# Fitting a minibinder to a PqqD family protein

The surface covered by this 91-residue minibinder consists mostly of β-strands, with exposed hydrophobic side chains, an acidic turn and neighboring helices. It belongs to a PqqD family protein from unclassified Theionarchaea.

Target sequence: MYEKKPVKNKNTISRKIEDETLVLDLQTKQYHILNETAGKIWELSDGEHTVAEIAEEICKEFDASVDVVKEDVLHTLEGLSKVGVIVME

Starting binder: KNANAETVEPDGKPEEMAKAALNSPKLAKLIMYFGEDAGKMSKEQKEWLKAIVKILLKAVKKDKKVRKKLSPKEQKEAIKKYKEALKELSQ

Predicted structure:
């Protein structure tokens, strides 16, 4: 699970606006509002970073254990995958 | 439950997405920049987005309730951005 490499669905467009990221899904015609943390996870979801590597980048900004951050990152990505904007490879 | 993300589901019609954008400055900004992603879009996706932008442009130009929410400077900037998006989506 932590070795998977999330990638943004090609049918999405997104913009960071202030501290949030808005993601428009051109296929489902829904949009999603990501807070600052989910927005950073979204930016790093380029198919080149594992979940574990994303968590390590997030840890640079928080004084929290990598194991806690890994779980939060995975939970966020699973939610984004459920709505179809992230593919877990 | 995902505390870090919120899904908003207009019913997929251009009118409902435009209505959502009139009540959400951040969504309106996303729509103003659609043209930058036009190269990634199918013709059908471009037509759907053009319909949204046309509704928003008309509202900023002619809808009294919408115009009252905006300063004259904000009105001019929105009109400029929506026109730019339409031009790019039409290519």
């Amino acid at each position: 699970m932590y070795e998977k490499k999330p990638v943004k669905n090609k049918n999405t467009i997104s913009r960071k606006i202030e501290d949030e990221t808005l993601v428009l899904d051109l296929q489902t015609k829904q949009y999603h509002i990501l807070n600052e943390t989910a927005g950073k996870i979204w930016e790093l979801s380029d198919g080149e970073h594992t979940v574990a590597e994303i968590a390590e980048e997030i840890c640079k900004e928080f004084d929290a254990s990598v194991d806690v951050v890994k779980e939060d990152v995975l939970h966020t990505l699973e939610g984004l995958s459920k709505v179809g904007v992230i593919v877990m490879e | 439950k995902n505390a870090n993300a919120e899904t908003v589901e207009p019913d997929g019609k251009p009118e409902e997405m435009a209505k959502a954008a009139l009540n959400s400055p951040k969504l309106a900004k996303l729509i103003m920049y659609f043209g930058e992603d036009a190269g990634k879009m199918s013709k059908e996706q471009k037509e759907w987005l053009k319909a949204i932008v046309k509704i928003l442009l008309k509202a900023v130009k002619k809808d009294k309730k919408v115009r009252k929410k905006l300063s004259p400077k904000e009105q001019k900037e929105a009109i400029k951005k929506y026109k730019e998006a339409l031009k790019e989506l039409s290519q």

The binder's short strand pairs with the backbone of target Y31 and I33. Its second helix lies across target I13, R15, I17, L22 and L24, and its third reaches target L24, L26 and K29. Target residues are always labelled as such; all others are the binder's.

Each design is compared with its parent, the best design up to that point. All structures and binding effects here are computed predictions, not experimental findings.

## Design 1: L27Y, E36R and L49E

With L27Y, E36R and L49E, predicted affinity falls far below that of the starting binder. In the parent's second helix, L27 rests on target Y31 and E36 forms a salt bridge with target R15; in the third, L49 meets target L26. The variant cannot be placed reliably. Charge repulsion, a carboxylate against leucine and crowding by tyrosine are all possible causes.

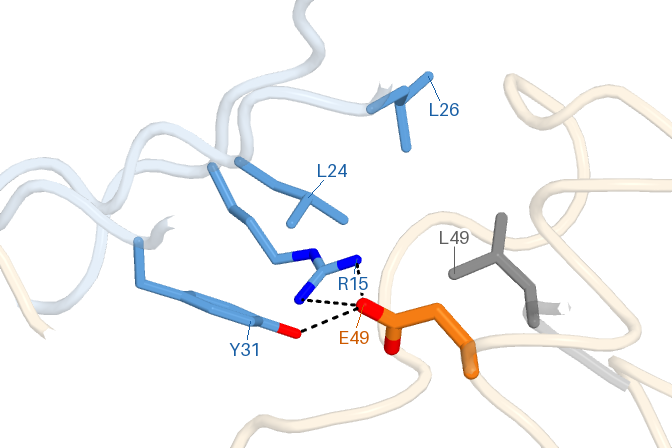
L49E near target R15, L24, L26 and Y31, with the old side chain gray, the new one orange and target residues blue. These views use one predicted model apiece and draw its polar contacts as dashes; the discussion ignores those that don't recur across predictions.

## Design 2: Q45F and W48M

When it comes to Q45F and W48M, modelled binding gets much worse. In the parent's third helix, Q45 touches target L26 while W48 covers target L24 and K29. Again no trustworthy complex emerges. Losing the broad tryptophan ring may matter, but its effect cannot be separated from the added bulk at position 45.

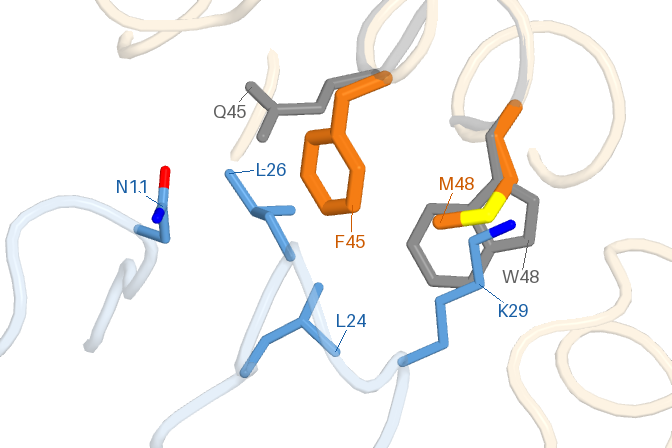
Q45F and W48M, laid onto the parent's pose, near target L24, L26 and K29.

## Design 3: K1P, V8Y and D37V

Applied to the parent, K1P, V8Y and D37V are predicted to favor binding. At the N-terminus, P1 reaches target F62, whereas lysine has no lasting partner. Y8 preserves the strand pairing with target Y31 and extends its packing to target I33. V37, like aspartate, touches target I13. Added nonpolar contact plausibly helps, and all three changes carry forward.

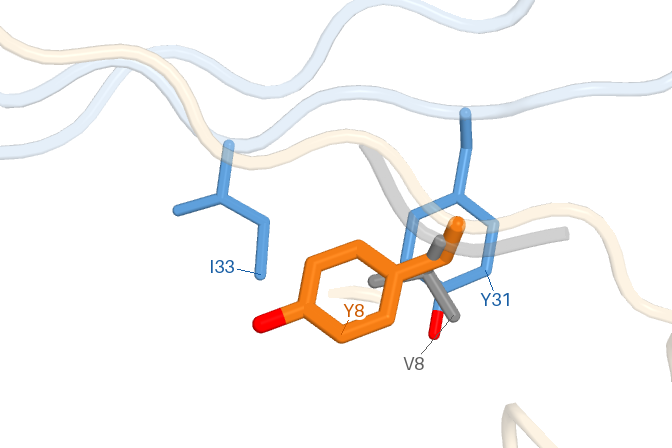
V8Y beside target Y31 and I33.

## Design 4: L30F

With L30F alone, predicted binding goes up sharply. In the parent, this second-helix leucine contacts only target L22. Phenylalanine spans target I13, S14, R15, L22 and L24, suggesting that its flat ring covers a patch of sheet that leucine leaves partly unfilled. This design becomes the parent.

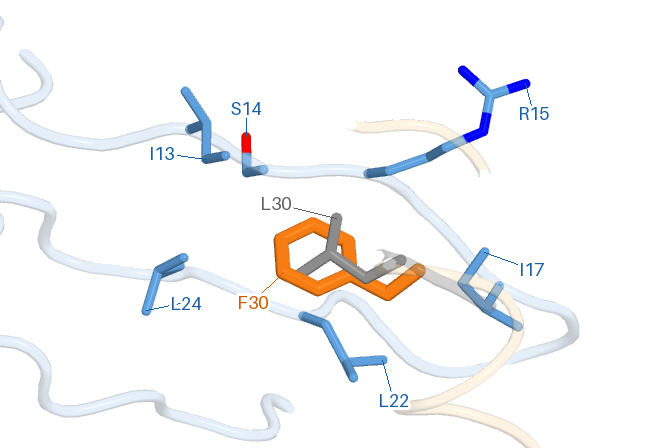
L30F among target I13, S14, R15, L22 and L24.

## Design 5: F30M and Y33F

If F30M and Y33F are made, the binder is expected to bind far worse. M30 touches the same residues as F30, plus target V23. One helical turn away, F33 keeps target R15 but loses target I17. The contacts alone hardly explain so large a drop; a flexible methionine may fill the patch less well than a rigid ring.

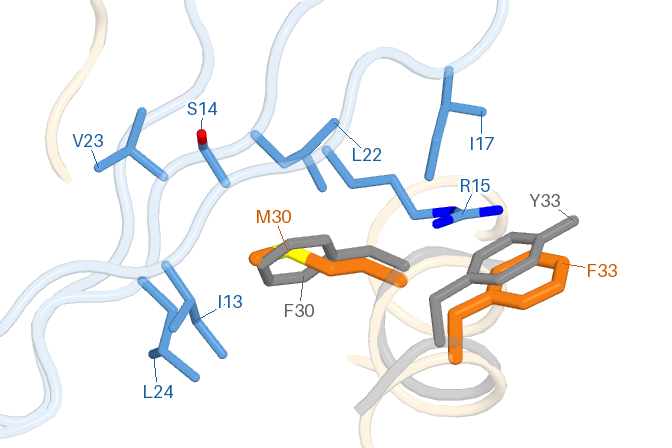
F30M and Y33F near target I13, R15, I17, L22, V23 and L24.

## Design 6: N4Y

N4Y retains the parent's predicted affinity. This loop residue hydrogen-bonds to target N35 through its backbone, which tyrosine does just as asparagine does. The ring adds packing against target N35 without evident benefit, so the parent stands.

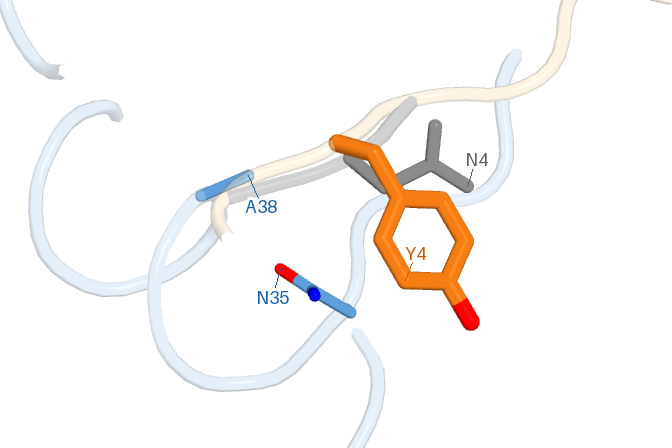
N4Y beside target N35 and A38.

## Design 7: I31F and V37D

As for I31F and V37D, computed binding gets better. In the second helix, I31 has no stable contact, whereas F31 reaches target L24. Position 37 returns to aspartate and still touches target I13. Nearby, K29 and Y33 gain backbone hydrogen bonds to target R15, while E36 loses its salt bridge. Either change could account for the gain, and both carry forward.

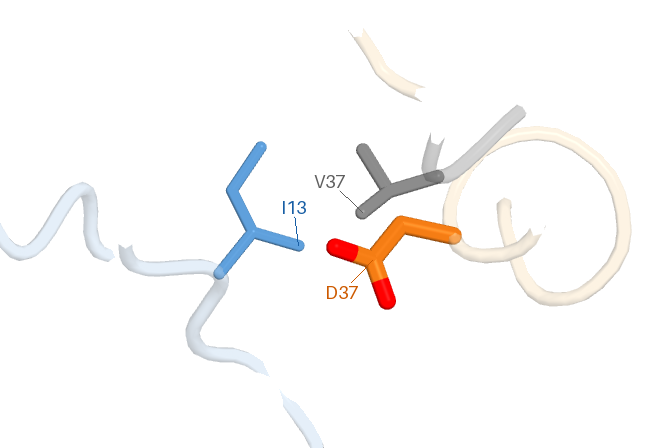
V37D beside target I13.

## Design 8: S24R, Y33F and F34V

Introduced together, S24R, Y33F and F34V favor binding in the model. Loop residue S24 has no persistent partner, but the longer arginine lies against target Y31 and I33 and hydrogen-bonds to that tyrosine. F33 stays on target R15, though without its backbone hydrogen bond, and V34 stays on target I13. E36 regains its salt bridge, and K40 engages target T12 and I13. The arginine's reach is a plausible contributor, and all three changes enter the parent.

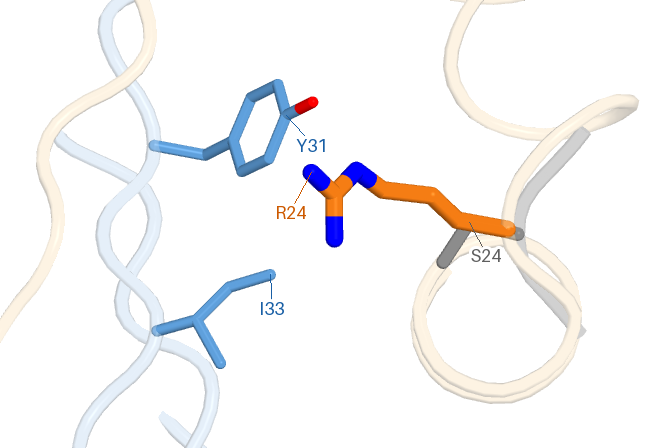
S24R beside target Y31 and I33.

## Design 9: P1L, D37V and W48E

With P1L, D37V and W48E, predicted binding goes down. L1 keeps target F62 and trades target V69 for target T37, I58 and D72, while V37 remains on target I13. E48 forms a salt bridge with target K29 but gives up tryptophan's contact with target L24, and R24 loses target Y31. The new charge pair may be poor compensation for lost packing.

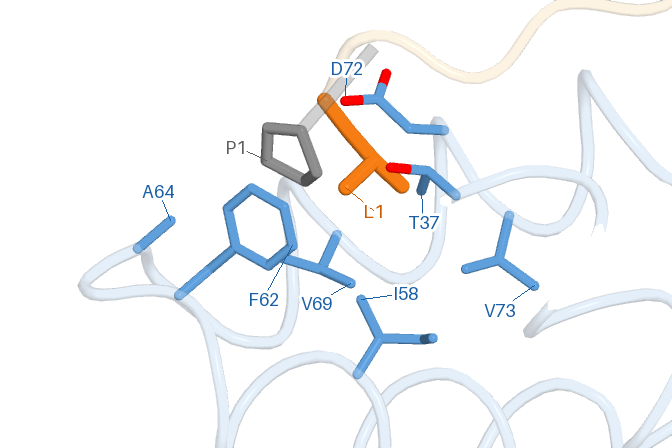
P1L near target T37, I58, F62, V69 and D72.

## Design 10: K26H and K29T

If K26H and K29T are made, the binder is predicted to bind about equally well. Early in the second helix, K26 forms salt bridges with target E18, D19 and E20. Histidine substitutes hydrogen bonds to the two glutamates, which may suffice at this acidic turn. T29 keeps lysine's contact with target I17. Neither change is kept.

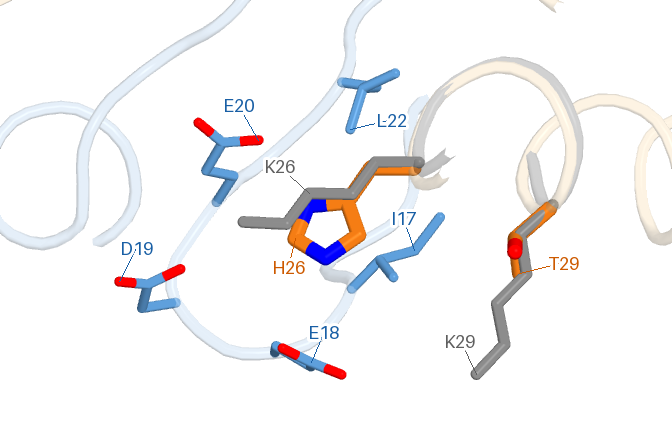
K26H and K29T near target I17, E18, D19 and E20.

## Design 11: M17Y, K40Y and Q45S

Under M17Y, K40Y and Q45S, modelled affinity is essentially retained. In the first helix, Y17 keeps methionine's contact with target Y31, adds target L24 and hydrogen-bonds to the backbone of target K29. Y40 lets go of target T12 and I13, while S45 still touches target L26. Gains and losses may cancel, and the parent is unchanged.

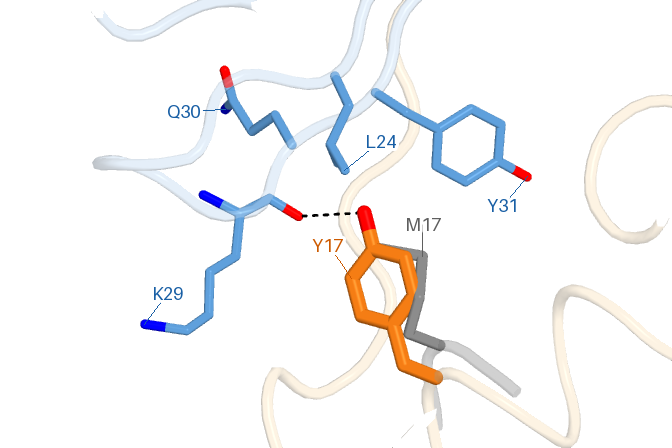
M17Y near target L24, K29, Q30 and Y31.

## Design 12: P1M, N4F and K40E

In the case of P1M, N4F and K40E, predicted binding stays about where it is. Position 1 shifts from target F62 and V69 to target T37, D72 and V73. F4 keeps the backbone bonds to target N35, and E40 loses lysine's contacts with target T12 and I13. Those contacts again appear dispensable, though compensation is possible. The parent stands.

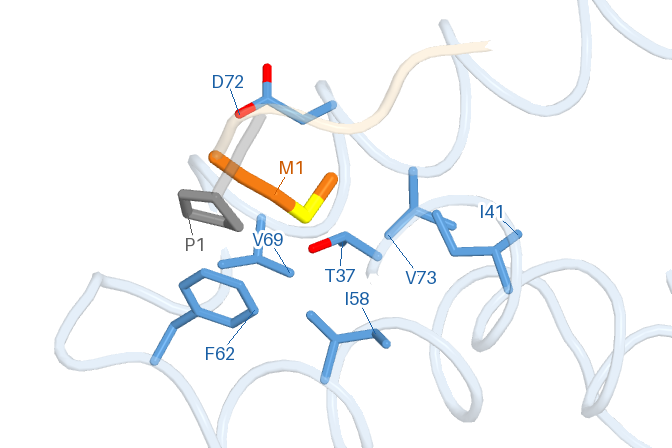
P1M near target T37, F62, V69, D72 and V73.

## Design 13: A3V and R24L

Applied to the parent, A3V and R24L are roughly neutral for computed binding and are not kept. V3 occupies alanine's site against target T37, A38 and T76. L24 only grazes target Y31 and I33 and lacks arginine's hydrogen bond, which cautions against crediting R24 alone for design 8.

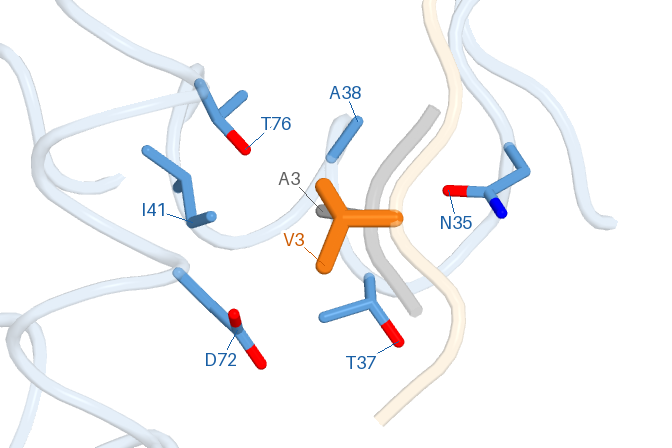
A3V near target T37, A38 and T76.

## Design 14: F30A, V34L and Q45N

With F30A, V34L and Q45N, expected binding goes down. Of the patch under F30, alanine reaches only target L22. L34 and N45 preserve their predecessors' contacts with target I13 and L26, respectively, while K40 disengages. Removal of the ring is the likeliest cause, although it is not tested alone.

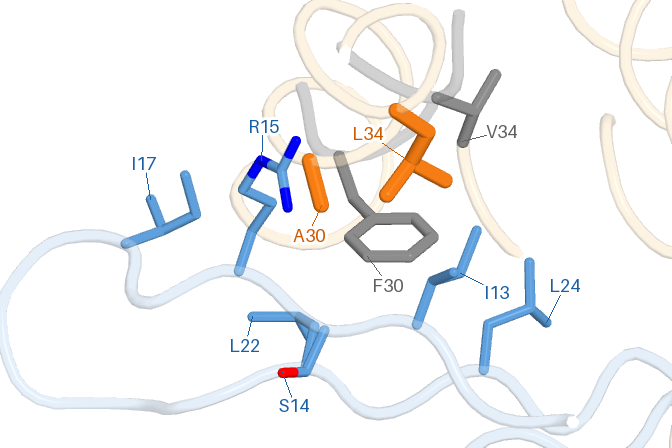
F30A and V34L near target I13, R15, L22 and L24.

## Design 15: E6Q, P10W and F30Q

If E6Q, P10W and F30Q are made, the binder is predicted to bind much worse. Q6 loses the strand's backbone bond to target I33, and loop position 10 moves from target Y31 to target Q30. The binder's Q30 hydrogen-bonds to the backbone of target L22 but abandons target I13, S14 and R15. Both weakened strand pairing and a polar group on the hydrophobic patch may contribute.

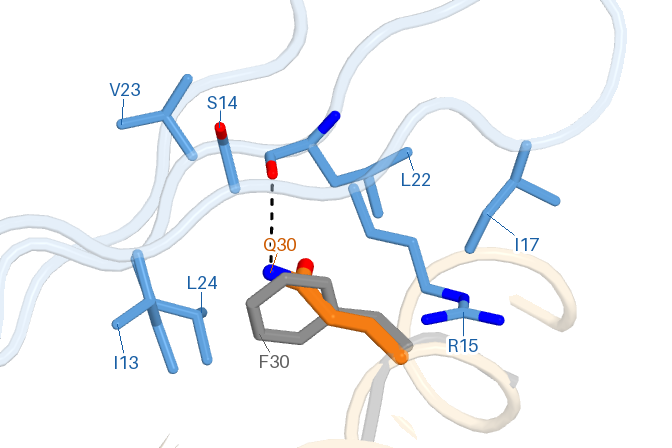
F30Q among target I13, S14, R15, L22 and L24.

## Design 16: E6V, F33E and W48F

With E6V, F33E and W48F, predicted affinity is lower than the parent's. V6 maintains the backbone bond to target I33, and E33 adds a salt bridge to the existing contact with target R15. F48 keeps target K29 but exchanges target L24 for target L26. As in design 9, a new salt bridge accompanies a net loss, perhaps because tryptophan's coverage matters more.

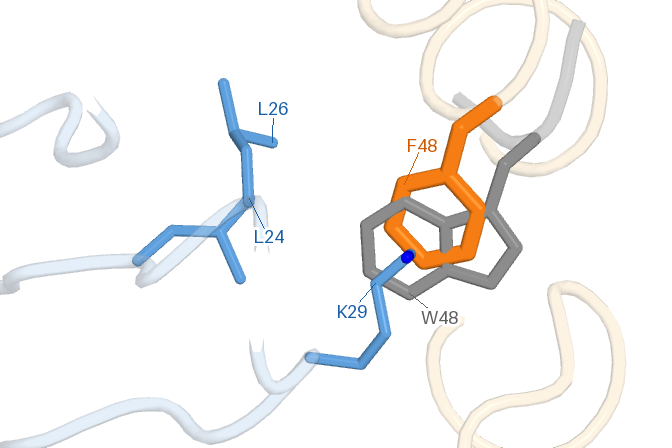
W48F near target L24, L26 and K29.

## Design 17: A5M, K29A and F30N

When it comes to A5M, K29A and F30N, modelled binding gets far worse. Strand residue M5 extends beyond alanine's partner, target L34, to target H32, L80 and V83. A29 loses target I17, and N30 touches only that isoleucine, leaving the patch that F30 covers. Exposing this patch probably outweighs any benefit from methionine.

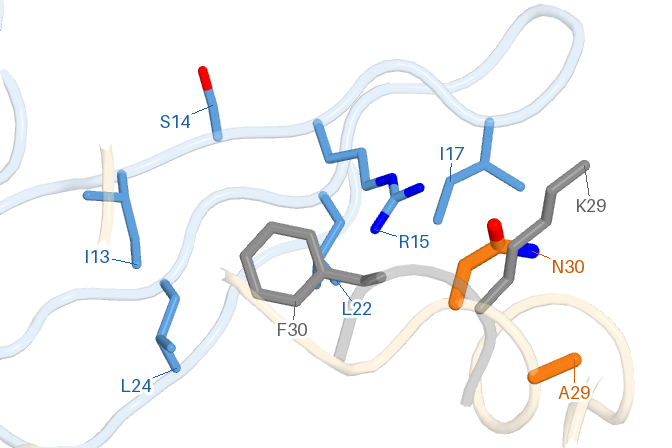
F30N and K29A near target I13, R15, I17, L22 and L24.

## Design 18: P1F, N4V and A20D

Applied together, P1F, N4V and A20D are predicted to be about neutral for binding. F1 keeps target F62 and replaces target V69 with target T37, I58, D72 and V73. V4 preserves the backbone bonds to target N35. In the first helix, D20 adds a hydrogen bond to alanine's contact with target Y31. Elsewhere F31 loses target L24, possibly offsetting these additions, and the parent stands.

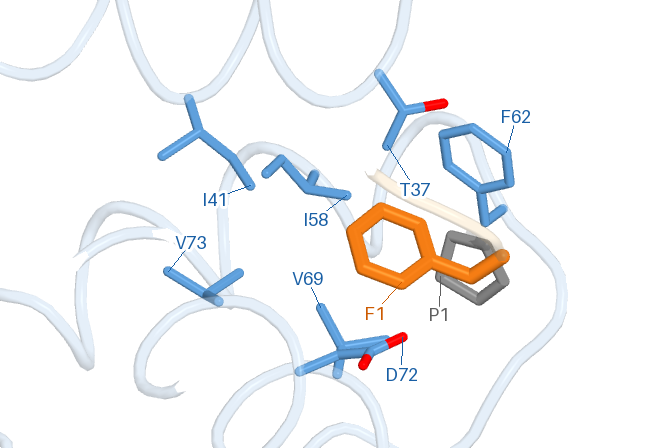
P1F near target T37, I58, F62, D72 and V73.

## The best design and what the target favors

Design 8 ranks best, with predicted binding far better than that of the starting binder. It carries K1P, V8Y, S24R, L30F, I31F, Y33F and F34V, with position 37 back at aspartate.

Final binder: PNANAETYEPDGKPEEMAKAALNRPKLAKFFMFVGEDAGKMSKEQKEWLKAIVKILLKAVKKDKKVRKKLSPKEQKEAIKKYKEALKELSQ

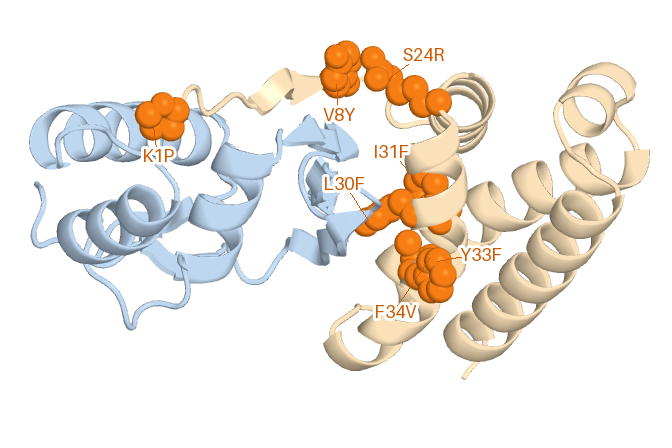
The final complex, with the target pale blue, the binder pale orange and side chains that differ from the start as orange spheres.

Above all, the predictions favor phenylalanine at binder position 30, spread over target I13, S14, R15, L22 and L24. L30F is the only improvement isolated by a single change, and every design that replaces this ring with a small, polar or flexible side chain fares worse, albeit alongside other changes.

Around that center, the favored designs keep the backbone pairing of positions 4, 6 and 8 with target N35, I33 and Y31. Grouped changes give more tentative support to aromatic side chains at position 8, against target Y31 and I33, and position 31, against target L24. The same holds for tryptophan at 48, across target L24 and K29. Positions 1, 3, 4, 24 and 40 appear more permissive, and either lysine or histidine at 26 suits the target's acidic turn.

The predictions argue against trading aromatic packing at 33 or 48 for salt bridges, and against changing L27, E36 and L49 together to bulkier or mismatched charged residues. Extra contacts at the rim often bring no predicted gain, so coverage of the target's hydrophobic sheet and intact strand pairing come first.